Q: What is the target, and what is the starting design?

A: The target is a bacterial PIN domain-containing protein, and the binder is a nanobody, numbered sequentially along its chain. All structures here are computed, and so is every verdict on whether a substitution strengthens binding, weakens it or leaves it alone.

Target: MIYFLDTSYLVALTHSRDQFHQEAVSISKTLIQPIRLVTTSAVLMEFANMLSSPHLRGKAFNYIQLLKNDIHTEIVCVSEEQFESGLIMFGKYHDKEWGLVDCLSFLVMKEKGITLALTSDDHFEQAGFTTLLQL

Starting nanobody: QVQLVESGGGLVQAGGSLRLSCAASGFTISDYPMYWYRQAPGKEREWVAAIAADGSETRYADSVKGRFTISRDNAKNTVYLQMNSLKPEDTAVYYCNVEGTVLLLDRIDYWGQGTQVTVSA

In silico complex, binder last:
């Protein structure tokens, strides 16, 4: 199984007071190898910024290092071409609240044929993907 | 500090049954998926079965489906492999394995020493 790993799931796993913390841990306990995880450098930047407070930044740093060293995790470094394509998508959908990071995520998922997302963000379902962190 | 100790192997006639146990120490198995592998003489190690951390899902190699059952007893910190309708082709050393995922905030990957299962015709 291949899953896209989104910012909201990273936050849910690492921040014990996040409203989805217990649900994220529960879902993660159901997953059996072989699994492959895909995320982007943009997602990791967003995650790190959200956990930049002194008491959280150590957790964010350690988790990013864990992801970088995991052989089952691919971190897509966002290229200039992907950034421009994401920006075009961001500007095109006037009726959506999709952030630029979301648009980059959707493009990566489409390019790699990934349909499953570890996220609590409704935007992934709006874009036609299946999410796992919904109750 | 982490140990996985398999037991319950032995010699059995074809069509017989064995129950393997894997006792874990140094960690709590309830937080991790658990796995059984086997390695026959002169062959590569192959995956046999898996069970999710909460027991909600199990998976089996095609060669053992319907004959083998993986289970866990988290209170005893132990994983089991019930092997029924054994065939000579099931002869191997059976290994218990724990492999964490980054989704569980851990990278553990430990193997037991193995237990021999021999199935005579």
């Amino acid at each position: 199984m291949i899953y896209f790993l989104d910012t909201s799931y990273l936050v849910a796993l690492t921040h014990s007071r996040d409203q989805f913390h217990q649900e994220a841990v529960s879902i993660s306990k159901t997953l059996i190898q072989p699994i492959r995880l895909v995320t982007t450098s943009a997602v990791l930047m967003e995650f790190a910024n959200m956990l930049s407070s002194p008491h959280l930044r150590g957790k964010a740093f350690n988790y990013i290092q864990l992801l970088k060293n995991d052989i089952h995790t691919e971190i897509v470094c966002v290229s200039e071409e992907q950034f421009e394509s994401g920006l075009i998508m961001f500007g095109k959908y006037h009726d959506k609240e999709w952030g630029l990071v979301d648009c980059l995520s959707f493009l990566v998922m489409k390019e790699k044929g990934i349909t499953l997302a570890l996220t609590s963000d409704d935007h992934f379902e709006q874009a036609g993907f299946t999410t796992l962190l919904q109750l | 500090q982490v140990q996985l100790v398999e037991s319950g192997g032995g010699l059995v006639q074809a069509g017989g049954s064995l129950r393997l146990s894997c006792a874990a120490s140094g960690f709590t198995i309830s937080d991790y998926p658990m796995y059984w592998y086997r390695q026959a003489p002169g062959k590569e190690r192959e995956w046999v079965a898996a069970i999710a951390a909460d027991g909600s899902e199990t998976r089996y190699a095609d060669s053992v489906k319907g004959r083998f059952t993986i289970s866990r007893d988290n209170a005893k910190n132990t994983v089991y492999l019930q092997m029924n309708s054994l065939k000579p082709e099931d002869t191997a050393v059976y290994y218990c394995n724990v492999e964490g995922t980054v989704l569980l905030l851990d990278r553990i990957d430990y193997w037991g020493q193995g237990t021999q299962v021999t199935v005579s015709a």

Q: How does the nanobody sit?

A: CDR1 and CDR2 meet the target from Lys29 to Gln33, at a helix end and the following loop. The nanobody's Asp31 forms a salt bridge with target Lys29, and its Ala53 makes a backbone hydrogen bond to the same residue. CDR3 lies against a largely hydrophobic patch that includes target Leu5, Leu13, Leu37, Tyr63 and Leu66.

Q: What happens with alanine 52 to lysine, valine 102 to arginine and arginine 107 to glutamate in the nanobody?

A: Ala52 rests on target Thr30. Val102 lies against target Leu66, Leu67 and Asp70, with a backbone hydrogen bond to Tyr63, while Arg107 contacts target Leu66 and bonds to the Asn69 backbone. The variant is a large predicted loss. Arg102 gains a salt bridge with target Asp70 but leaves the leucines, Lys52 shifts to target Ile32, and Glu107 has no lasting partner. The salt bridge to target Lys29 also disappears, suggesting a displaced interface.

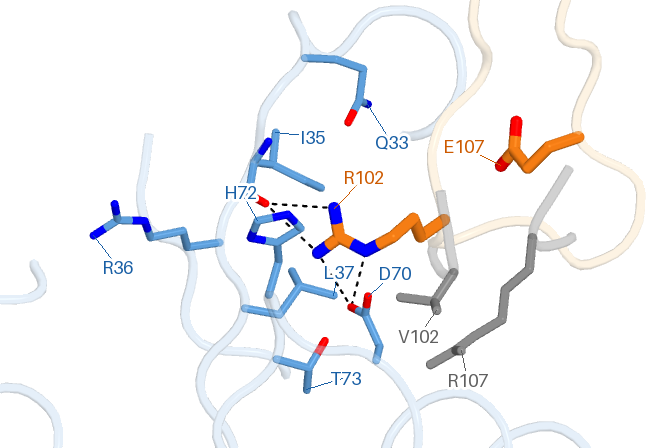
Valine 102 to arginine and arginine 107 to glutamate near target Ile35 and Asp70, with old side chains gray, new ones orange and target residues blue. Throughout, dashed lines are the polar contacts of just the one model drawn; the text follows the consensus of the predictions, so the two can differ.

Q: And serine 30 to glycine, leucine 105 to valine and aspartate 106 to phenylalanine?

A: Ser30 grazes target Lys29, Leu105 sits against target Leu13 and Tyr63, and Asp106 has no regular partner. The calculation disfavors this variant. Val105 only brushes target Leu66, and neither Gly30 nor Phe106 engages. Valine may be too short for the hydrophobic patch, though its effect is not isolated.

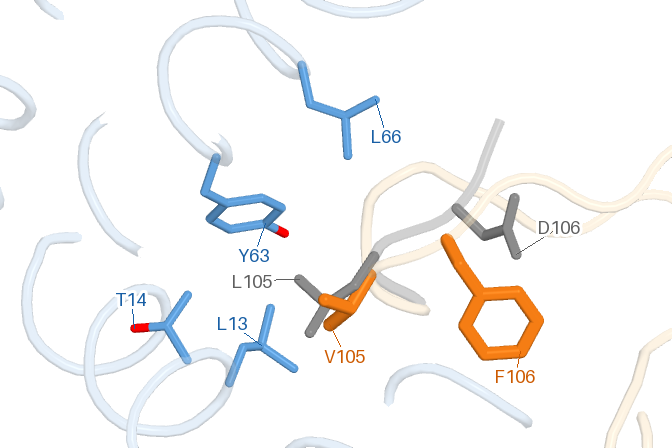
Leucine 105 to valine and aspartate 106 to phenylalanine, with target Leu13, Tyr63 and Leu66.

Q: What about alanine 50 to valine?

A: Ala50, in CDR2, lies against target Ile32. The substitution is predicted to be severely damaging, and no reliable binding arrangement emerges. There is probably too little room for a branched side chain.

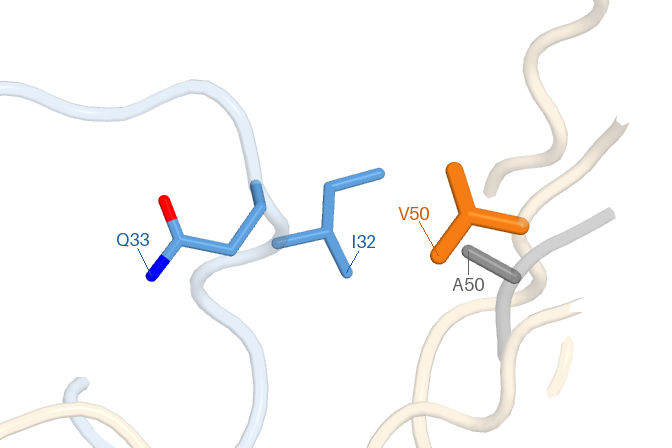
Alanine 50 to valine beside target Ile32 and Gln33.

Q: How do serine 30, serine 56 and arginine 107, each to tyrosine, fare?

A: The serines skim target Lys29 and Thr30, respectively, and Arg107 reaches target Leu66 and Asn69. Together the substitutions are expected to hurt. Tyr30 and Tyr56 find no stable contact, and Tyr107 merely grazes target Leu66, so the rings seem to offer nothing in place of the arginine's hydrogen bond.

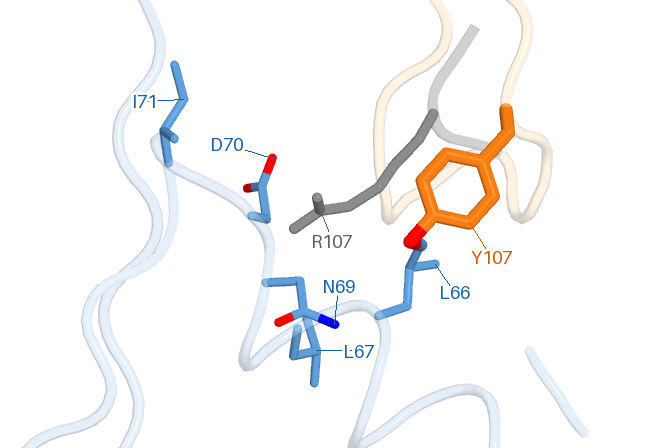
Arginine 107 to tyrosine near target Leu66 and Asn69.

Q: And alanine 52 to leucine?

A: Ala52 contacts target Thr30. Leucine brings a large predicted loss, and the complex cannot be modelled with confidence. CDR2 runs close to the target backbone here, so the extra bulk may force the chains apart.

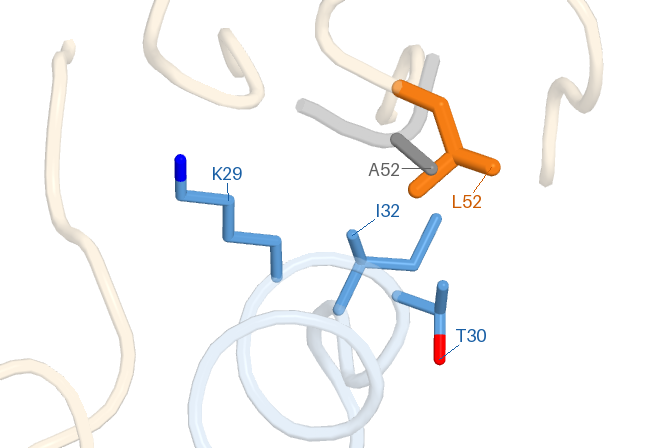
Alanine 52 to leucine, with target Lys29, Thr30 and Ile32.

Q: What of alanine 52 to arginine, glycine 100 to aspartate and leucine 103 to glutamate?

A: Ala52 meets target Thr30, and Gly100 brushes target Gln33. Leu103 nestles among target Leu5, Leu37 and Leu118, its backbone bonded to Ser28. This variant is strongly disfavored by the calculation and has no dependable placement. Crowding at 52 and a charge among leucines are both plausible causes.

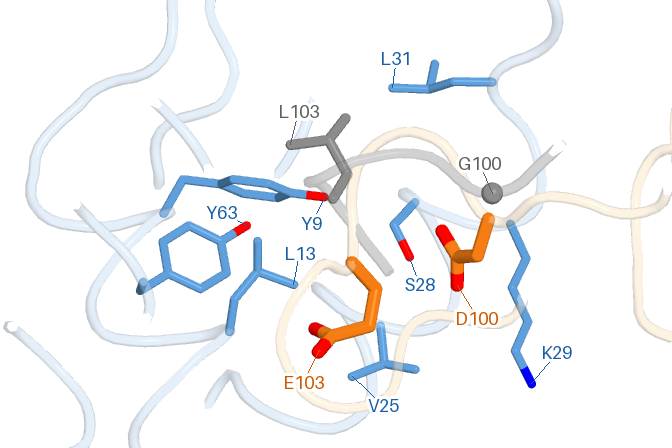
Leucine 103 to glutamate and glycine 100 to aspartate, with target Leu13, Ser28 and Leu31.

Q: How about glutamate 99 to serine?

A: Glu99, in CDR3, lightly touches target Gln33 and His72. The substitution is predicted to be tolerated, and the starting sequence remains the working design. Ser99 makes no persistent contact, which suggests the glutamate contributes little.

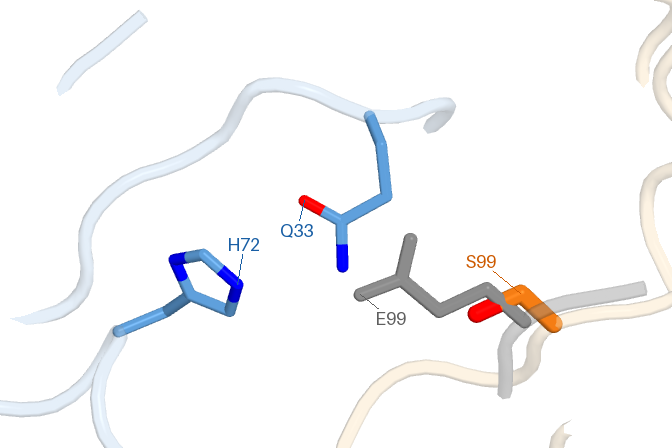
Glutamate 99 to serine near target Gln33 and His72.

Q: And leucine 103 to serine?

A: Leu103 occupies the pocket formed by target Leu5, Leu37 and Leu118. Serine is expected to hurt badly. It touches target Tyr9 instead, and the nanobody's Asp54 picks up contacts with target Lys29. A small polar side chain presumably leaves the hydrophobic pocket unfilled.

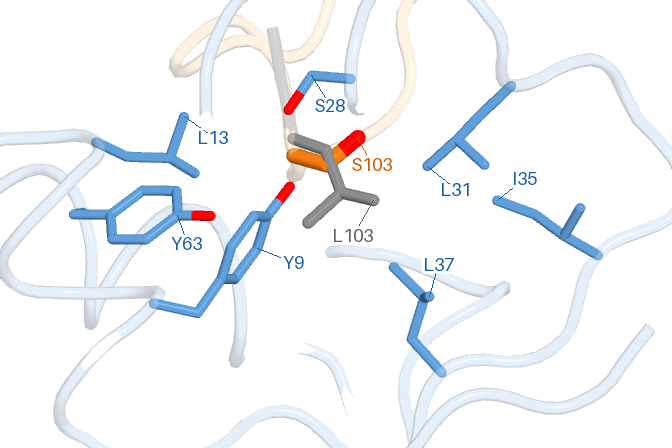
Leucine 103 to serine, with target Tyr9, Ser28 and Leu37.

Q: What does tyrosine 35 to phenylalanine do?

A: Tyr35, in CDR1, lies against target Gln33 and hydrogen-bonds to its backbone. The predicted loss is large, leaving no trustworthy model of the complex. Only a hydroxyl is removed, so a polar group here appears to matter.

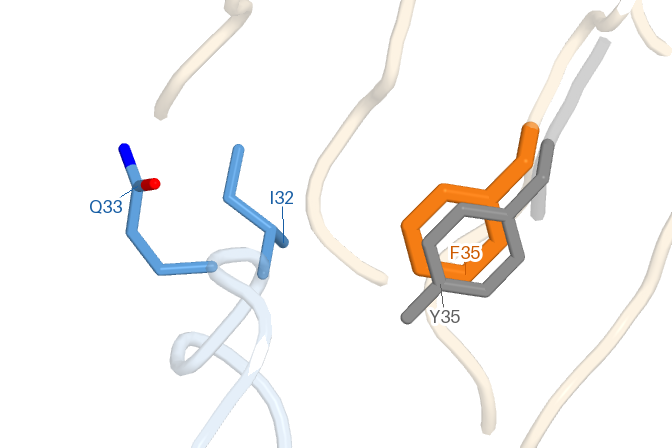
Tyrosine 35 to phenylalanine beside target Ile32 and Gln33.

Q: And leucine 103 to glutamine?

A: Leu103 contacts the target's leucine cluster and bonds to Ser28. The calculation strongly disfavors glutamine. Gln103 keeps that backbone bond but lies against target Ser28 and Leu31, away from the cluster. Similar size is apparently not enough without a nonpolar side chain.

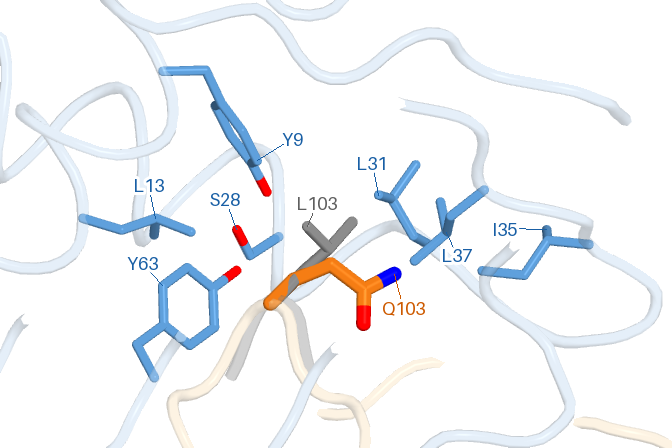
Leucine 103 to glutamine, with target Ser28, Leu31 and Leu37.

Q: What about alanine 52 to serine?

A: Ala52 sits on target Thr30. The predicted effect is about neutral, and the substitution is not carried forward. Ser52 keeps the same contact, so size probably matters more here than polarity.

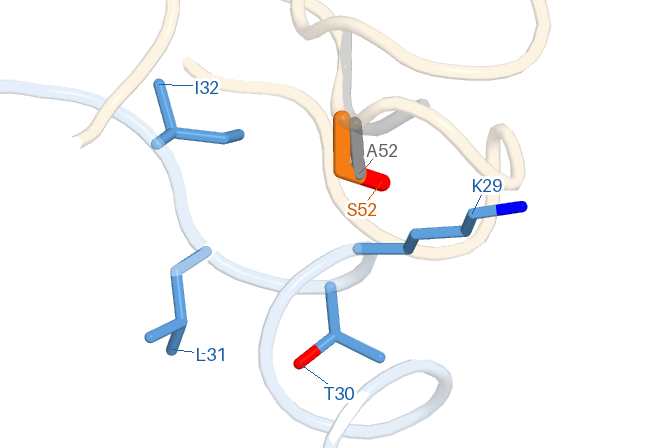
Alanine 52 to serine beside target Thr30.

Q: How do leucine 103 to isoleucine, leucine 105 to arginine and arginine 107 to proline fare?

A: Leu103 fills the target's leucine pocket, Leu105 contacts target Leu13 and Tyr63, and Arg107 reaches target Leu66 and Asn69. The variant is predicted to be damaging. Ile103 still meets target Leu5 and Leu37, adding Leu13 and Leu31. Arg105, however, disengages, and Pro107 touches target Leu66 without the hydrogen bond. The cost may lie with those two positions.

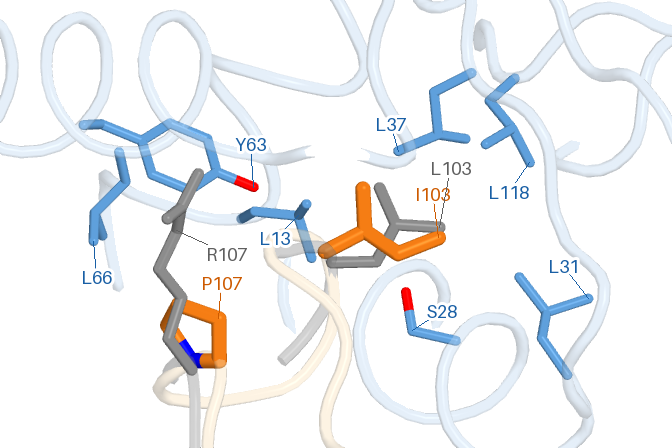
Leucine 103 to isoleucine and arginine 107 to proline, with target Leu13, Leu37 and Leu66.

Q: And proline 33 to leucine?

A: Pro33, in CDR1, has only glancing contact with target Leu31. Leucine is a large predicted loss, with no convincing bound arrangement. So light a contact does not explain this; proline may shape the loop, or leucine may not fit.

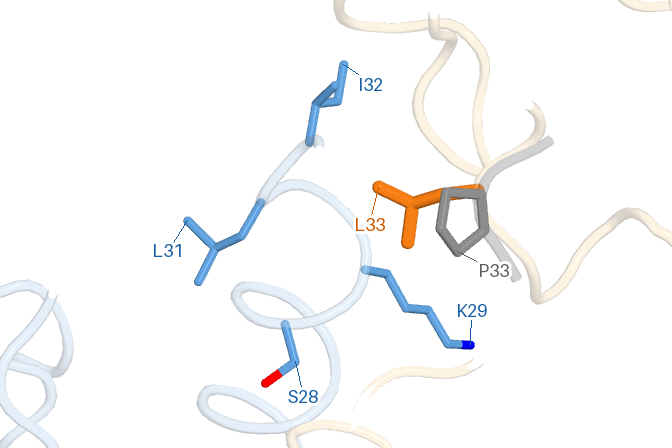
Proline 33 to leucine near target Leu31 and Ile32.

Q: What happens with leucine 104 to alanine?

A: Leu104 rests on target Ser28 and Lys29. Alanine is disfavored by the calculation. It loses those contacts, and the neighboring Leu103 loses its bond to target Ser28. A longer side chain may help seat CDR3 against this helix.

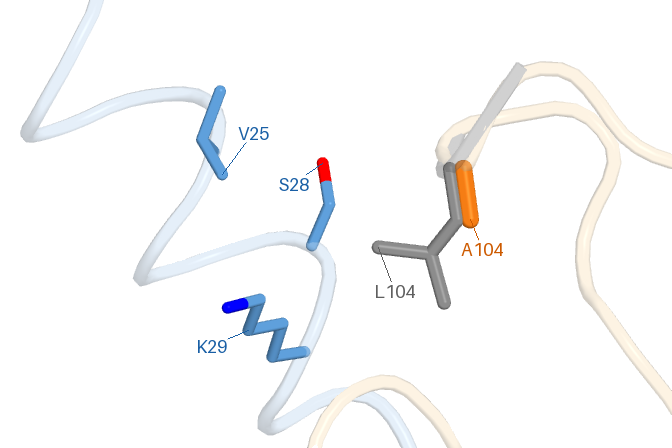
Leucine 104 to alanine, with target Val25, Ser28 and Lys29.

Q: What of aspartate 54 to leucine, valine 102 to phenylalanine and arginine 107 to lysine?

A: Asp54 brushes target Lys29 and Thr30. Val102 contacts target Tyr63, Leu66, Leu67 and Asp70, and Arg107 meets target Leu66 and Asn69. The combination is expected to hurt considerably. Phe102 lies against target Leu37 and Asp70, Lys107 only skims Leu66, and Leu54 has no partner. The nanobody's Leu103 leaves target Leu118 and bonds to Tyr63 instead of Ser28, so the ring may be pushing CDR3 out of position.

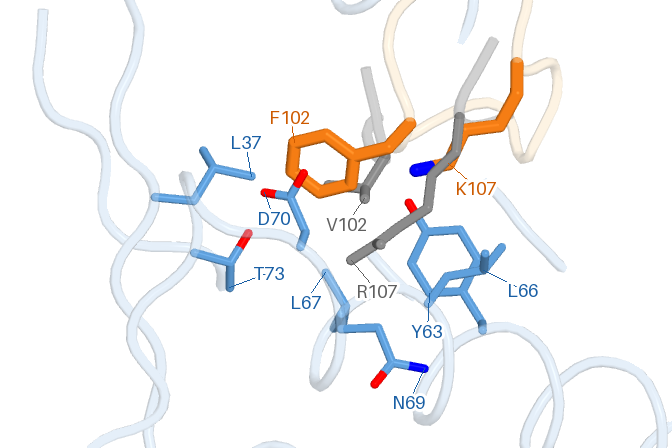
Valine 102 to phenylalanine and arginine 107 to lysine, with target Leu37, Leu66 and Asp70.

Q: And valine 102 to alanine?

A: Val102 lies on target Leu66, Leu67 and Asp70 and bonds to Tyr63. Alanine is predicted to be tolerated, though the working design keeps valine. Ala102 retains the backbone bond and the Asp70 contact, suggesting that backbone placement counts for more than touching the leucines.

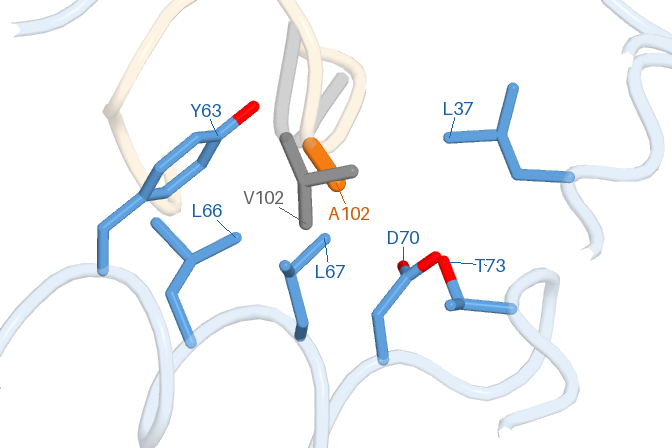
Valine 102 to alanine near target Tyr63, Leu67 and Asp70.

Q: What about glutamate 99 to phenylalanine?

A: Glu99 just reaches target Gln33 and His72. Phenylalanine gives a predicted gain and enters the working design. Its ring lies against both residues, probably covering surface that glutamate and serine leave unused. The gain comes even though the nanobody's Leu103 loses its bond to target Ser28.

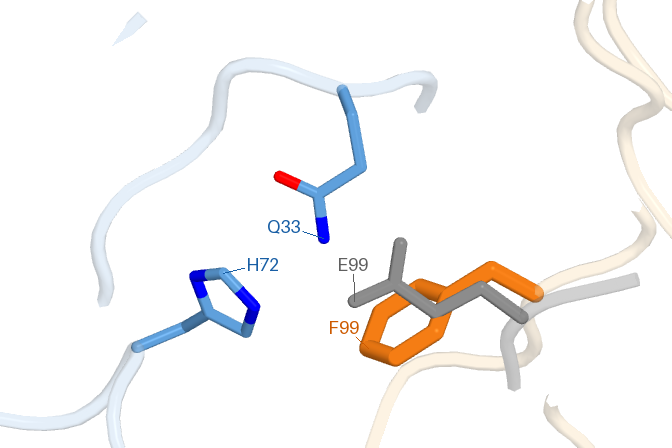
Glutamate 99 to phenylalanine beside target Gln33 and His72.

Q: With Phe99 in place, what of tyrosine 35 to aspartate, leucine 104 to glutamine and isoleucine 108 to leucine?

A: Tyr35 bonds to the backbone of target Gln33, Leu104 rests on target Ser28 and Lys29, and Ile108 has no regular contact. The variant is favored by the calculation, and all three substitutions are carried forward. Asp35 hydrogen-bonds to target Gln33, as does the framework's Tyr37, while framework Trp47 settles against it. Gln104 touches its neighbors only lightly, and Leu108 stays unengaged. A shorter polar residue at 35 may let the target loop approach the framework, but no substitution can be credited alone.

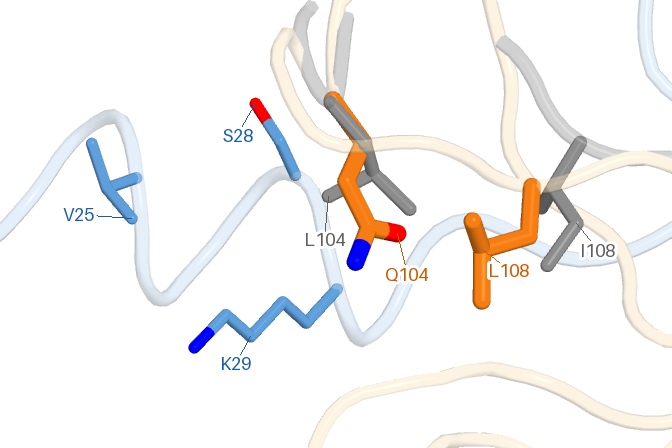
Leucine 104 to glutamine and isoleucine 108 to leucine, with target Val25, Ser28 and Lys29.

Q: Which design is best overall?

A: The one combining Asp35, Phe99, Gln104 and Leu108, a large predicted gain over the start. In its confidently modelled interface, Phe99 contacts target Ile32 and Gln33, and Leu103 again bonds to target Ser28.

Final nanobody: QVQLVESGGGLVQAGGSLRLSCAASGFTISDYPMDWYRQAPGKEREWVAAIAADGSETRYADSVKGRFTISRDNAKNTVYLQMNSLKPEDTAVYYCNVFGTVLQLDRLDYWGQGTQVTVSA

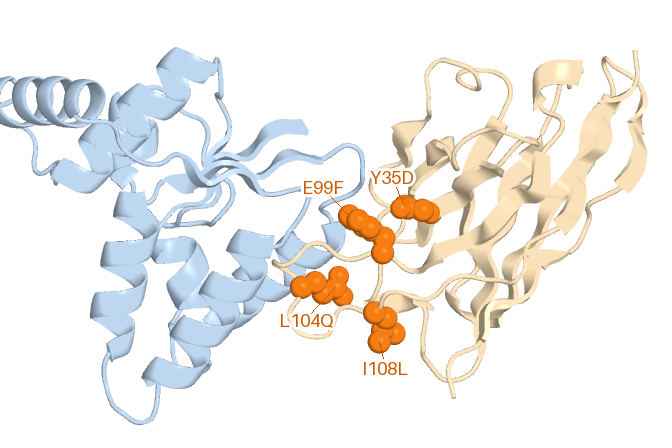
The final complex, with the target pale blue, the nanobody pale orange and side chains that differ from the start as orange spheres.

Q: What does this target want from a binder?

A: The predictions favor a close fit around the target's Lys29 to Pro34 stretch. On the nanobody, that means alanine at 50, alanine or serine at 52, proline at 33, a hydrogen-bonding side chain at 35 and phenylalanine at 99, with Asp31 paired to target Lys29.

At the hydrophobic patch, they favor leucine at 103 and a small residue at 102 whose backbone can bond to target Tyr63. Leu105 and Arg107 seem worth keeping, although neither is changed alone. The calculations argue against bulk at 50 and 52, and probably 102, as well as polar side chains at 103, alanine at 104 and phenylalanine at 35.